Researcher: The target is the bacterial small ribosomal subunit protein bS6.

Target sequence: MRPYELMVLIHPDTEEVKAQVDEISEVIKGLGGEFLKADIWGKRRLAYPVNKQIEGYYALLDFNLEPSKVSEIDRLLKLRDRVLRHLIVRLDEE

Starting nanobody, numbered sequentially like the target: QVQLVETGGGLVQPGGSLRLSCTASGFIFSSRSTTWYRQAPGKQRELVAVIYSKTGETNYTDSVRGRFTISRDNTKNMVYLQMNSLKPEDTAVYYCNVRSSDSWGQGTQVTVSS

The two are predicted to dock like this:
Amino acid sequence: MRPYELMVLIHPDTEEVKAQVDEISEVIKGLGGEFLKADIWGKRRLAYPVNKQIEGYYALLDFNLEPSKVSEIDRLLKLRDRVLRHLIVRLDEE
Amino acid sequence: QVQLVETGGGLVQPGGSLRLSCTASGFIFSSRSTTWYRQAPGKQRELVAVIYSKTGETNYTDSVRGRFTISRDNTKNMVYLQMNSLKPEDTAVYYCNVRSSDSWGQGTQVTVSS
Repeated sequence: MRPYELMVLIHPDTEEVKAQVDEISEVIKGLGGEFLKADIWGKRRLAYPVNKQIEGYYALLDFNLEPSKVSEIDRLLKLRDRVLRHLIVRLDEE
Repeated sequence: QVQLVETGGGLVQPGGSLRLSCTASGFIFSSRSTTWYRQAPGKQRELVAVIYSKTGETNYTDSVRGRFTISRDNTKNMVYLQMNSLKPEDTAVYYCNVRSSDSWGQGTQVTVSS
């Protein structure tokens, strides 16, 4: 397994941001990943609109996963209504 | 192995300013998000500020927003926390850490007292 960081931008109208983050952590675990930590930051004004939203909640998730499973996480996150943007970064790359 | 060193703490009056620095060995800050944390005596370590690895976007806990600024200097491989308008409730040991690292430095003490 390799270490990853997932940054997600969550829709500002989301009632239960932690629940959205928890669901994402379960997706990671379901793919055989090791979920380590999530940090949820408060609602923040964006420098530029994202899907017509000018604010949103940022969350950062740390996890270990087989590199072959990362495209599946990427696909599943794109299907989630409340996720405006995400970025997956492999932490042991230079 | 990642090793982190925090510097720049000290004693300052309310309303004062300090700049904290985070340096690392065996690690490039531009490749990972870096978070400042703080821990007051008898309390849990709490989030203060983050700078995201790829975008360079920043975020802050509500109690410091507008007063603290996190920044990164990729040429020096350093991360900073500029703390302005300091209040007694900002008194804590401040730590920098990188995402997915279990390694912590000793931190740097910030004391805001008249």

Modeller: Every structure and binding effect here is predicted from modelled interfaces, and none is measured.

Researcher: Is S33N expected to make the nanobody stickier to the target?

Modeller: No, it is predicted to be less sticky. The mutation swaps a small hydroxyl for a larger amide in CDR1. Neither version settles into a reliable pose, so contacts cannot explain the difference. The starting sequence remains the working design.

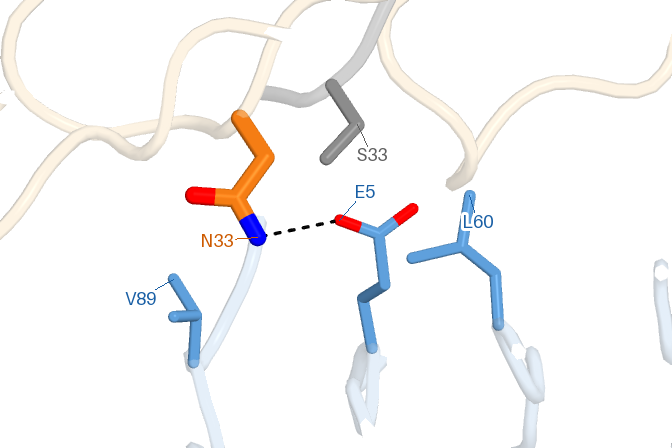
S33N near target E5, L60 and V89, with the old side chain gray, the new one orange and target residues blue. Here and below, any dashes link polar atoms that lie close in one sampled model; a bond that most other predictions lack is treated as absent in the text.

Researcher: Would R99S make predicted binding worse or better?

Modeller: Better. Where the start has no dependable pose, serine at this CDR3 position hydrogen-bonds to target E5 and rests against target L91. A short polar side chain may let the loop settle where a long arginine does not. R99S enters the working design.

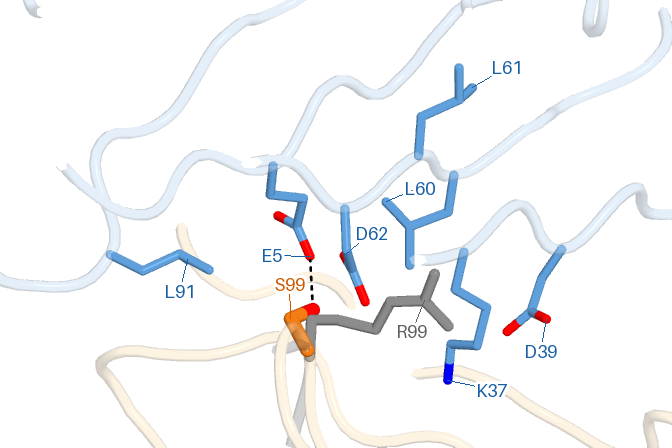
R99S with target E5, K37, D39, D62 and L91.

Researcher: Does the S33W/Y52F variant gain or lose affinity?

Modeller: It loses a great deal of predicted affinity. In the working design, S33 hydrogen-bonds to target E5, and Y52 in CDR2 lies against target M7 and L60. The variant removes both hydroxyls, adds a bulky ring and has no reliable pose. Either mutation could be responsible, and neither is kept.

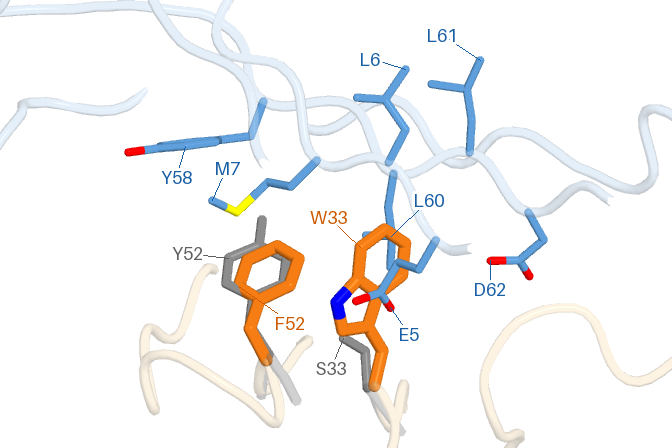
S33W/Y52F laid onto the earlier design's pose, with target E5, M7, Y58 and L60.

Researcher: What about Y52M/S100G and binding?

Modeller: The pair greatly improves predicted binding. Flexible M52 leans on target Y58, in place of the tyrosine's contacts with M7 and L60. Position 100 in CDR3 keeps its backbone hydrogen bond to target D62, which needs no side chain. Binder R32 gains a hydrogen bond to the backbone of target L91, and S99 now also packs against target E5. The loops may be seating more closely, though the credit cannot be divided. Both mutations join the working design.

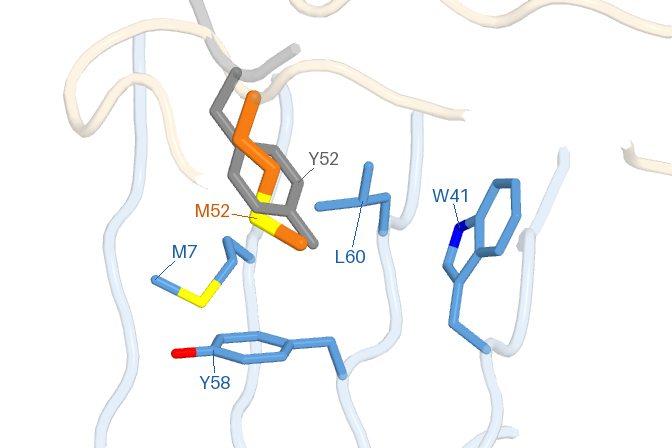
Y52M with target M7, W41, Y58 and L60.

Researcher: What is the consequence of F27Y/E57P/S99N for target engagement?

Modeller: Probably much weaker engagement, and the model no longer places the nanobody with confidence. F27 in CDR1 has no lasting contact to lose. E57 in CDR2, however, hydrogen-bonds to target Y58 and forms a salt bridge with target R85, and proline can do neither. Asparagine also enlarges the side chain that sits against target E5 and L91. The set is dropped.

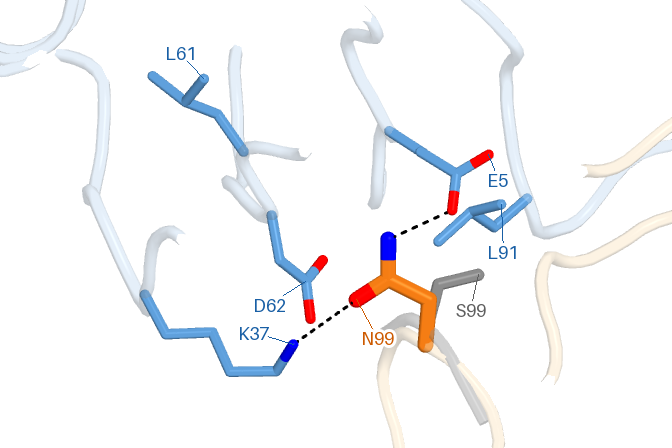
S99N with target E5, K37, D62 and L91.

Researcher: Is M52R/K54R predicted to improve on the working design?

Modeller: No, it is a large step backward. R52 leaves target Y58 for M7 and L60 and forms a salt bridge with E5. R54, also in CDR2, keeps the lysine's contact with target V89, loses L87 and hydrogen-bonds to the backbone of R90 and E93. Binder Y37 gains contact with target D39, but E57 loses both its partners and R32 its hydrogen bond. The new interactions apparently do not repay those losses, and the working design stands.

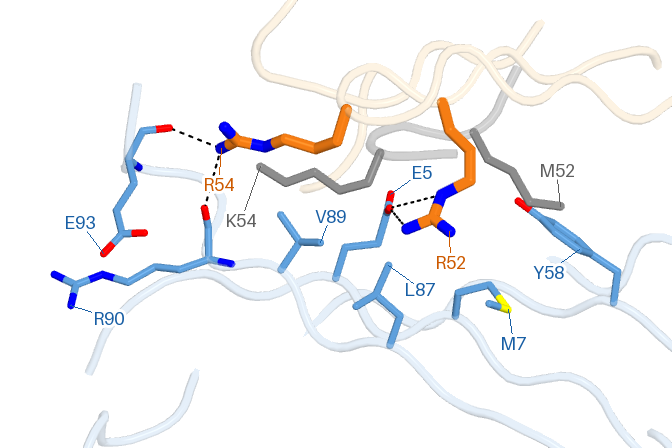
M52R/K54R with target E5, M7, Y58, V89, R90 and E93.

Researcher: Does S33I/N59W make the modelled binder stickier?

Modeller: No, far less sticky in the prediction, with no settled pose. Isoleucine cannot make serine's hydrogen bond to target E5. N59 in CDR2 lies against target W41 and R44, where tryptophan would need much more room. The two effects cannot be separated, and both mutations are discarded.

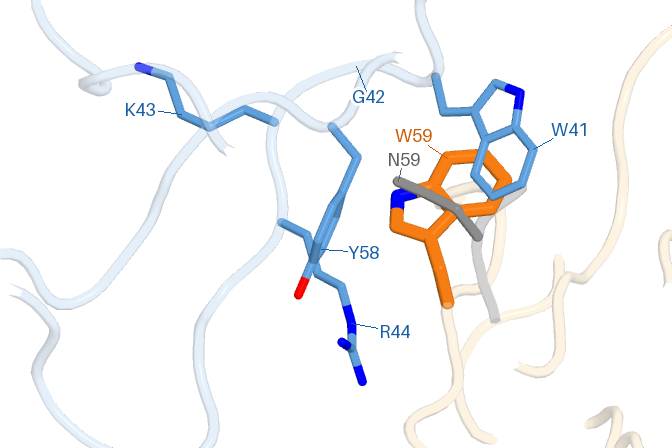
N59W with target W41, G42, R44 and Y58.

Researcher: Would R32K/S99Y be worse or better for binding?

Modeller: Much worse, by prediction, and the pose becomes uncertain. R32 in CDR1 both touches target L91 and hydrogen-bonds to its backbone. Lysine keeps the charge but is shorter and has fewer hydrogen-bond donors. Tyrosine may also be too large for the place S99 occupies beside target E5 and L91. Neither goes forward.

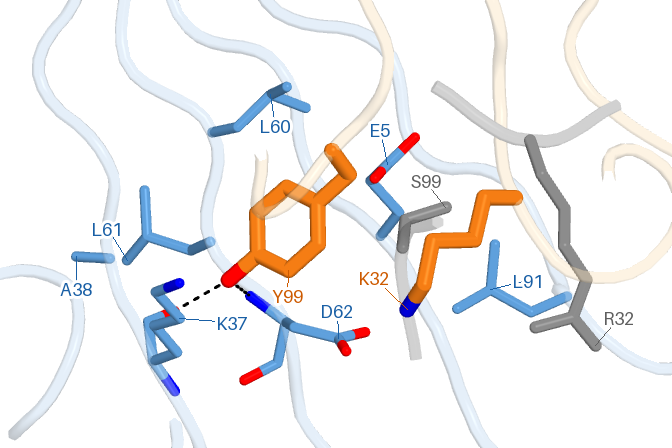
R32K/S99Y with target E5, K37, D62 and L91.

Researcher: Does I28E/S53Y/T58R gain or lose affinity?

Modeller: Its predicted affinity falls sharply. Position 28 in CDR1 makes no persistent contact either way. In CDR2, S53 only grazes target E5 and V89, while tyrosine packs against V89, and position 58 keeps its backbone hydrogen bond to target R44. Binder E57 loses its salt bridge to target R85, which may contribute, but the contacts hardly explain so large a fall. The variant is set aside.

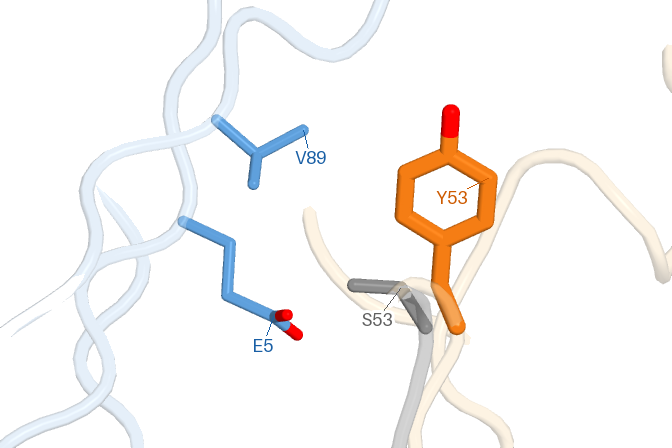
S53Y with target E5 and V89.

Researcher: And F27M/T35S/S53G, what does that do to binding?

Modeller: It severely impairs predicted binding. Position 27 still has no stable contact. T35 in CDR1 rests on target W41, whereas serine, a methyl group smaller, only brushes W41 and D39. Glycine gives up the light contacts of S53. Binder R32 also loses its hydrogen bond, and K54 its contact with target L87. Trimming side chains may loosen the fit, and the working design is unchanged.

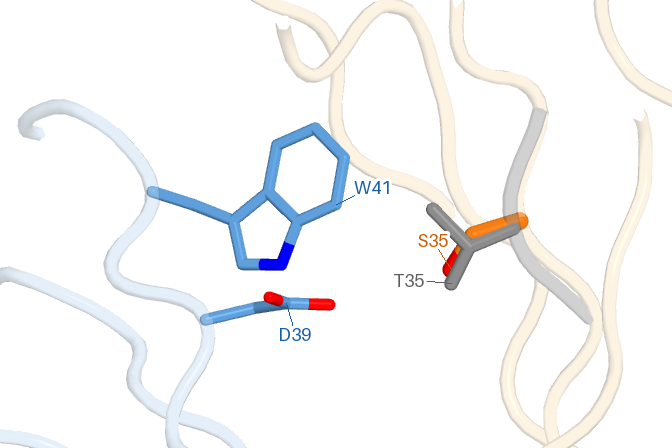
T35S with target D39 and W41.

Researcher: What does N59Y mean for target engagement?

Modeller: Probably far weaker engagement. Asparagine packs against target W41 and R44, but tyrosine leaves the model without a trustworthy pose. An aromatic ring can suit tryptophan and arginine neighbours, so perhaps it lacks room as the nanobody currently sits. N59 stays.

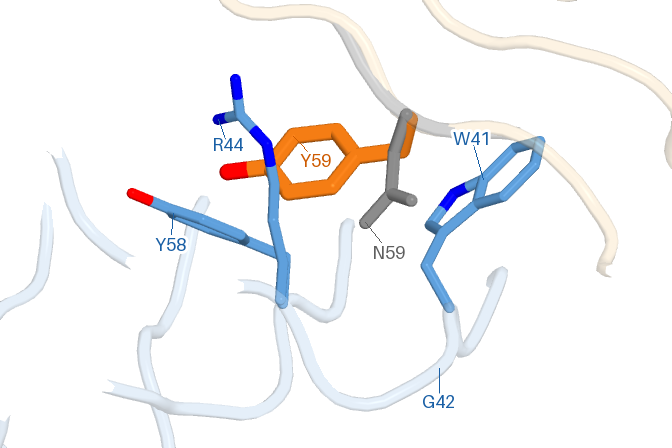
N59Y laid onto the earlier design's pose, with target W41, G42, R44 and Y58.

Researcher: Is S99R expected to be an improvement on the working design?

Modeller: No, a major step backward. Serine contacts target E5 and L91. The restored arginine forms salt bridges with target E5, D39 and D62 and hydrogen-bonds to the backbone of L60, but it leaves L91 and comes close to the positive K37. Repulsion or crowding may offset the bridges, though the contacts alone would not suggest this result. S99 is retained.

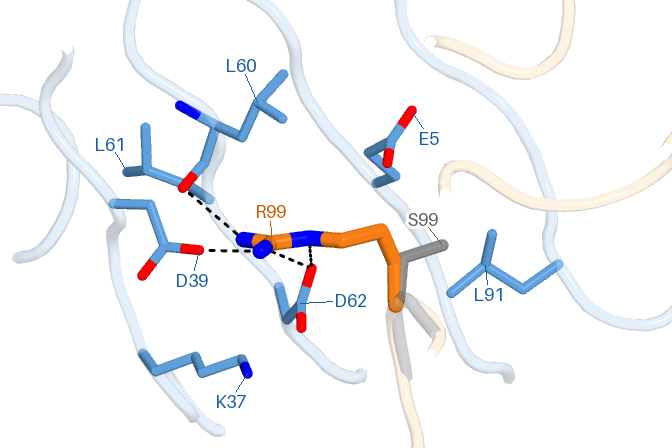
S99R with target E5, K37, D39, L60, D62 and L91.

Researcher: Does S33D make the nanobody stickier?

Modeller: No, it is computed to be much less sticky, with no clear pose. Serine can donate a hydrogen bond to target E5, whereas aspartate brings a negative charge toward that glutamate. Repulsion is a likely reason, and the mutation is rejected.

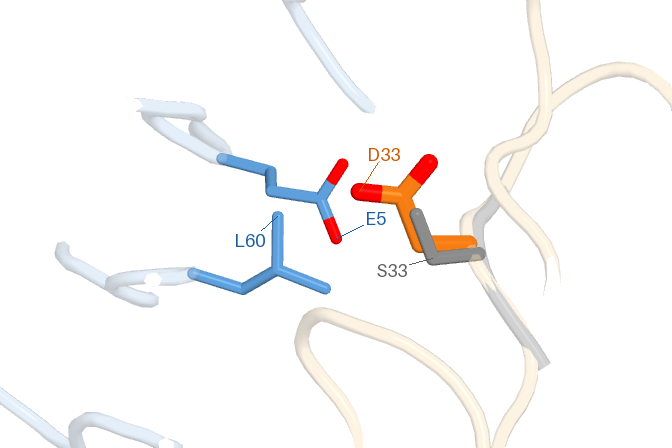
S33D laid onto the earlier design's pose, with target E5 and L60.

Researcher: Would S33K make binding worse or better?

Modeller: Far worse in the model. Lysine replaces the hydrogen bond to target E5 with packing against E5 and L60 and a salt bridge to D62. Binder Y37 gains contact with target D39, and M52 moves from target Y58 to L60, while R32 loses its hydrogen bond and K54 leaves target L87. One salt bridge seems too little to pay for that rearrangement, so S33 remains.

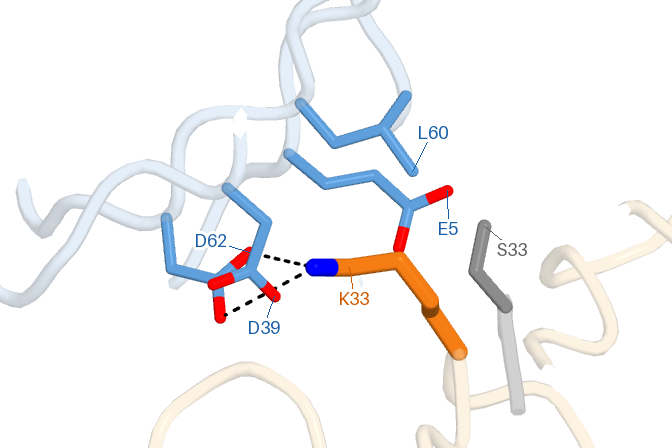
S33K with target E5, D39, L60 and D62.

Researcher: Does the S33V/E57N/S99T variant gain or lose affinity?

Modeller: It suffers a large predicted loss and has no convincing pose. Valine cannot hydrogen-bond to target E5, and neutral asparagine cannot form a salt bridge with target R85. Threonine keeps the hydroxyl at 99 but adds a methyl beside target E5 and L91. Any of these could matter, and none is adopted.

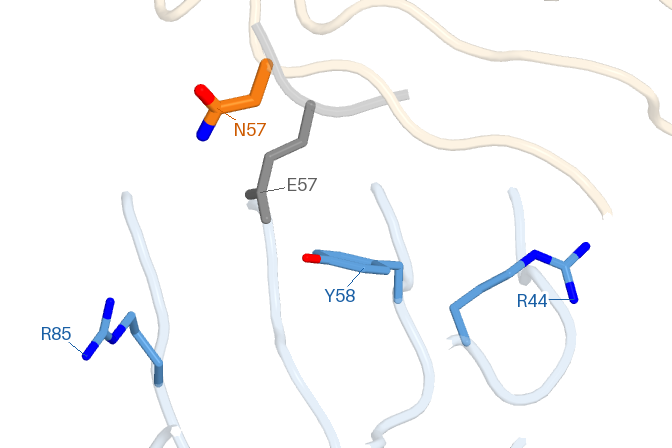
E57N with target R44, Y58 and R85.

Researcher: How about K54Q/S99Y/G100P and binding?

Modeller: They badly impair predicted binding, again leaving the pose unresolved. Glutamine shortens and neutralizes the side chain lying against target L87 and V89, and tyrosine adds bulk at 99. Proline restricts the backbone and has no amide hydrogen, which could disrupt the hydrogen bond from G100 to target D62. The working design stays as it is.

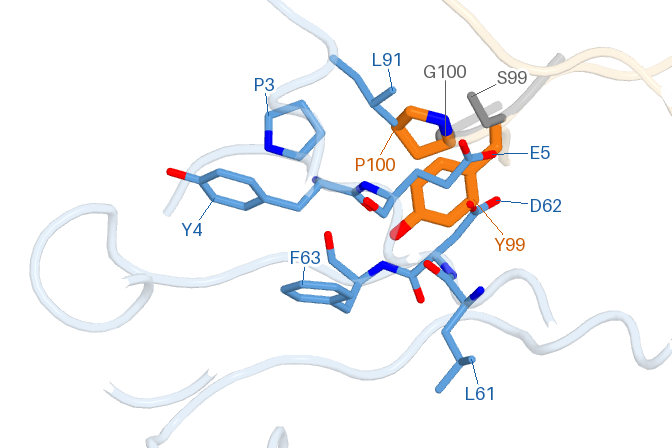
S99Y/G100P laid onto the earlier design's pose, with target E5, D62, F63 and L91.

Researcher: What follows from S53Q/N59T for engagement?

Modeller: Probably weaker engagement. Glutamine turns serine's glancing contacts into a hydrogen bond with target E5 and packing against V89, while T59 touches target W41 and R44 as asparagine does. Binder K54, though, loses both L87 and V89 on the target. The longer residue at 53 may displace its neighbour. The pair is not kept.

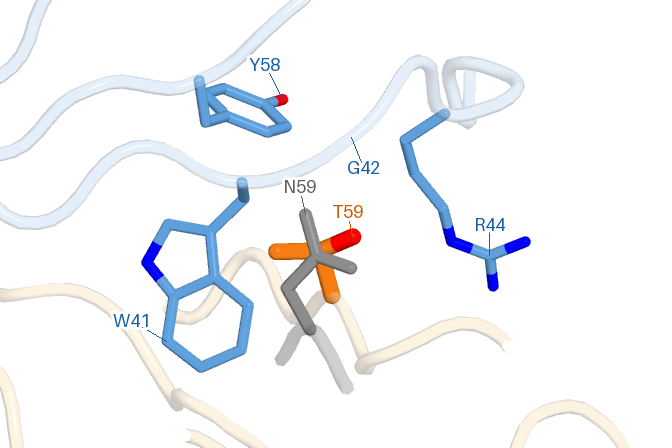
N59T with target W41, G42, R44 and Y58.

Researcher: Is I28A/M52Y/K54R a predicted improvement on the working design?

Modeller: No, a step backward. Position 28 still lacks a steady contact, and R54 lies against target L87 and V89 just as lysine does. Tyrosine at 52 touches target M7 and L60 as well as methionine's partner, Y58. With nothing visibly lost, the contacts do not explain the decline. All three are dropped.

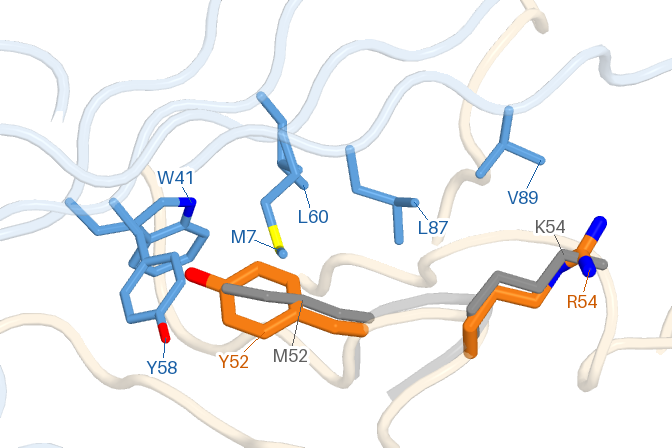
M52Y/K54R with target M7, Y58, L60, L87 and V89.

Researcher: Does S33R/N59Y/S101T make the binder stickier?

Modeller: Yes, it is predicted to be stickier, and the pose shifts. Where serine has one hydrogen bond to target E5, R33 forms salt bridges with E5, D39 and D62 and packs against L60, despite the like charge of K37 nearby. Y59 keeps target W41 and R44 and adds a hydrogen bond to the backbone of G42. Position 101 in CDR3, previously without a lasting contact, makes a backbone hydrogen bond to target K37.

Binder T35 trades target W41 for packing and a hydrogen bond with D39. Binder Y37 also packs against D39, giving up its hydrogen bond to target K37, and R32 loses its bond to the L91 backbone. Since N59Y alone fares badly, the shifted pose may be what accommodates it. No single mutation can take the credit, and all three are carried forward.

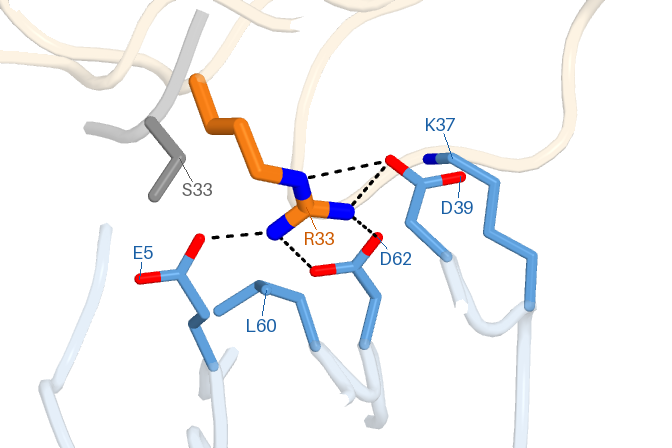
S33R with target E5, K37, D39, L60 and D62.

Researcher: Which design is best overall?

Modeller: That one, which differs from the start by S33R/Y52M/N59Y/R99S/S100G/S101T. Its predicted binding is far better than the start's, and its interface is modelled with confidence.

Final sequence: QVQLVETGGGLVQPGGSLRLSCTASGFIFSSRRTTWYRQAPGKQRELVAVIMSKTGETYYTDSVRGRFTISRDNTKNMVYLQMNSLKPEDTAVYYCNVSGTDSWGQGTQVTVSS

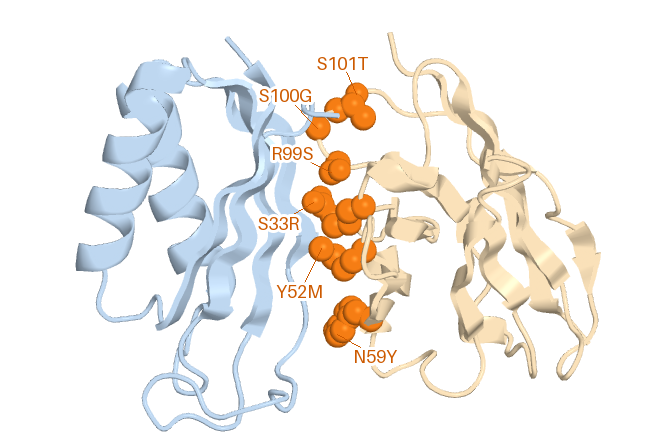
The final complex, with the target pale blue, the binder pale orange and side chains that differ from the start as orange spheres.

Researcher: What does this target want from a binder?

Modeller: The predictions favor an arginine at binder position 33 reaching the acidic strand residues E5, D39 and D62, in the company of Y59 and T101. Binder T35 and framework Y37 supply hydroxyls to target D39, with framework L47 packed alongside. Target W41 takes hydrophobic and aromatic contacts from binder V50, M52 and Y59, while target R44 pairs with acidic E57. At the other end, binder R32 rests on target L91.

CDR3 works largely through its backbone, with V98 and T101 hydrogen-bonding to target K37 and G100 to target D62. Small residues, serine at 99 and glycine at 100, accompany the predicted gains.

The predictions disfavor arginine at 99, aspartate or lysine alone at 33, and tyrosine alone at 59. Combinations that put hydrophobic residues at 33, enlarge 99 or remove the acid at 57 also fare poorly. Extra salt bridges are no guarantee on this surface, and the same side chain can belong to a better or a worse design depending on its neighbours.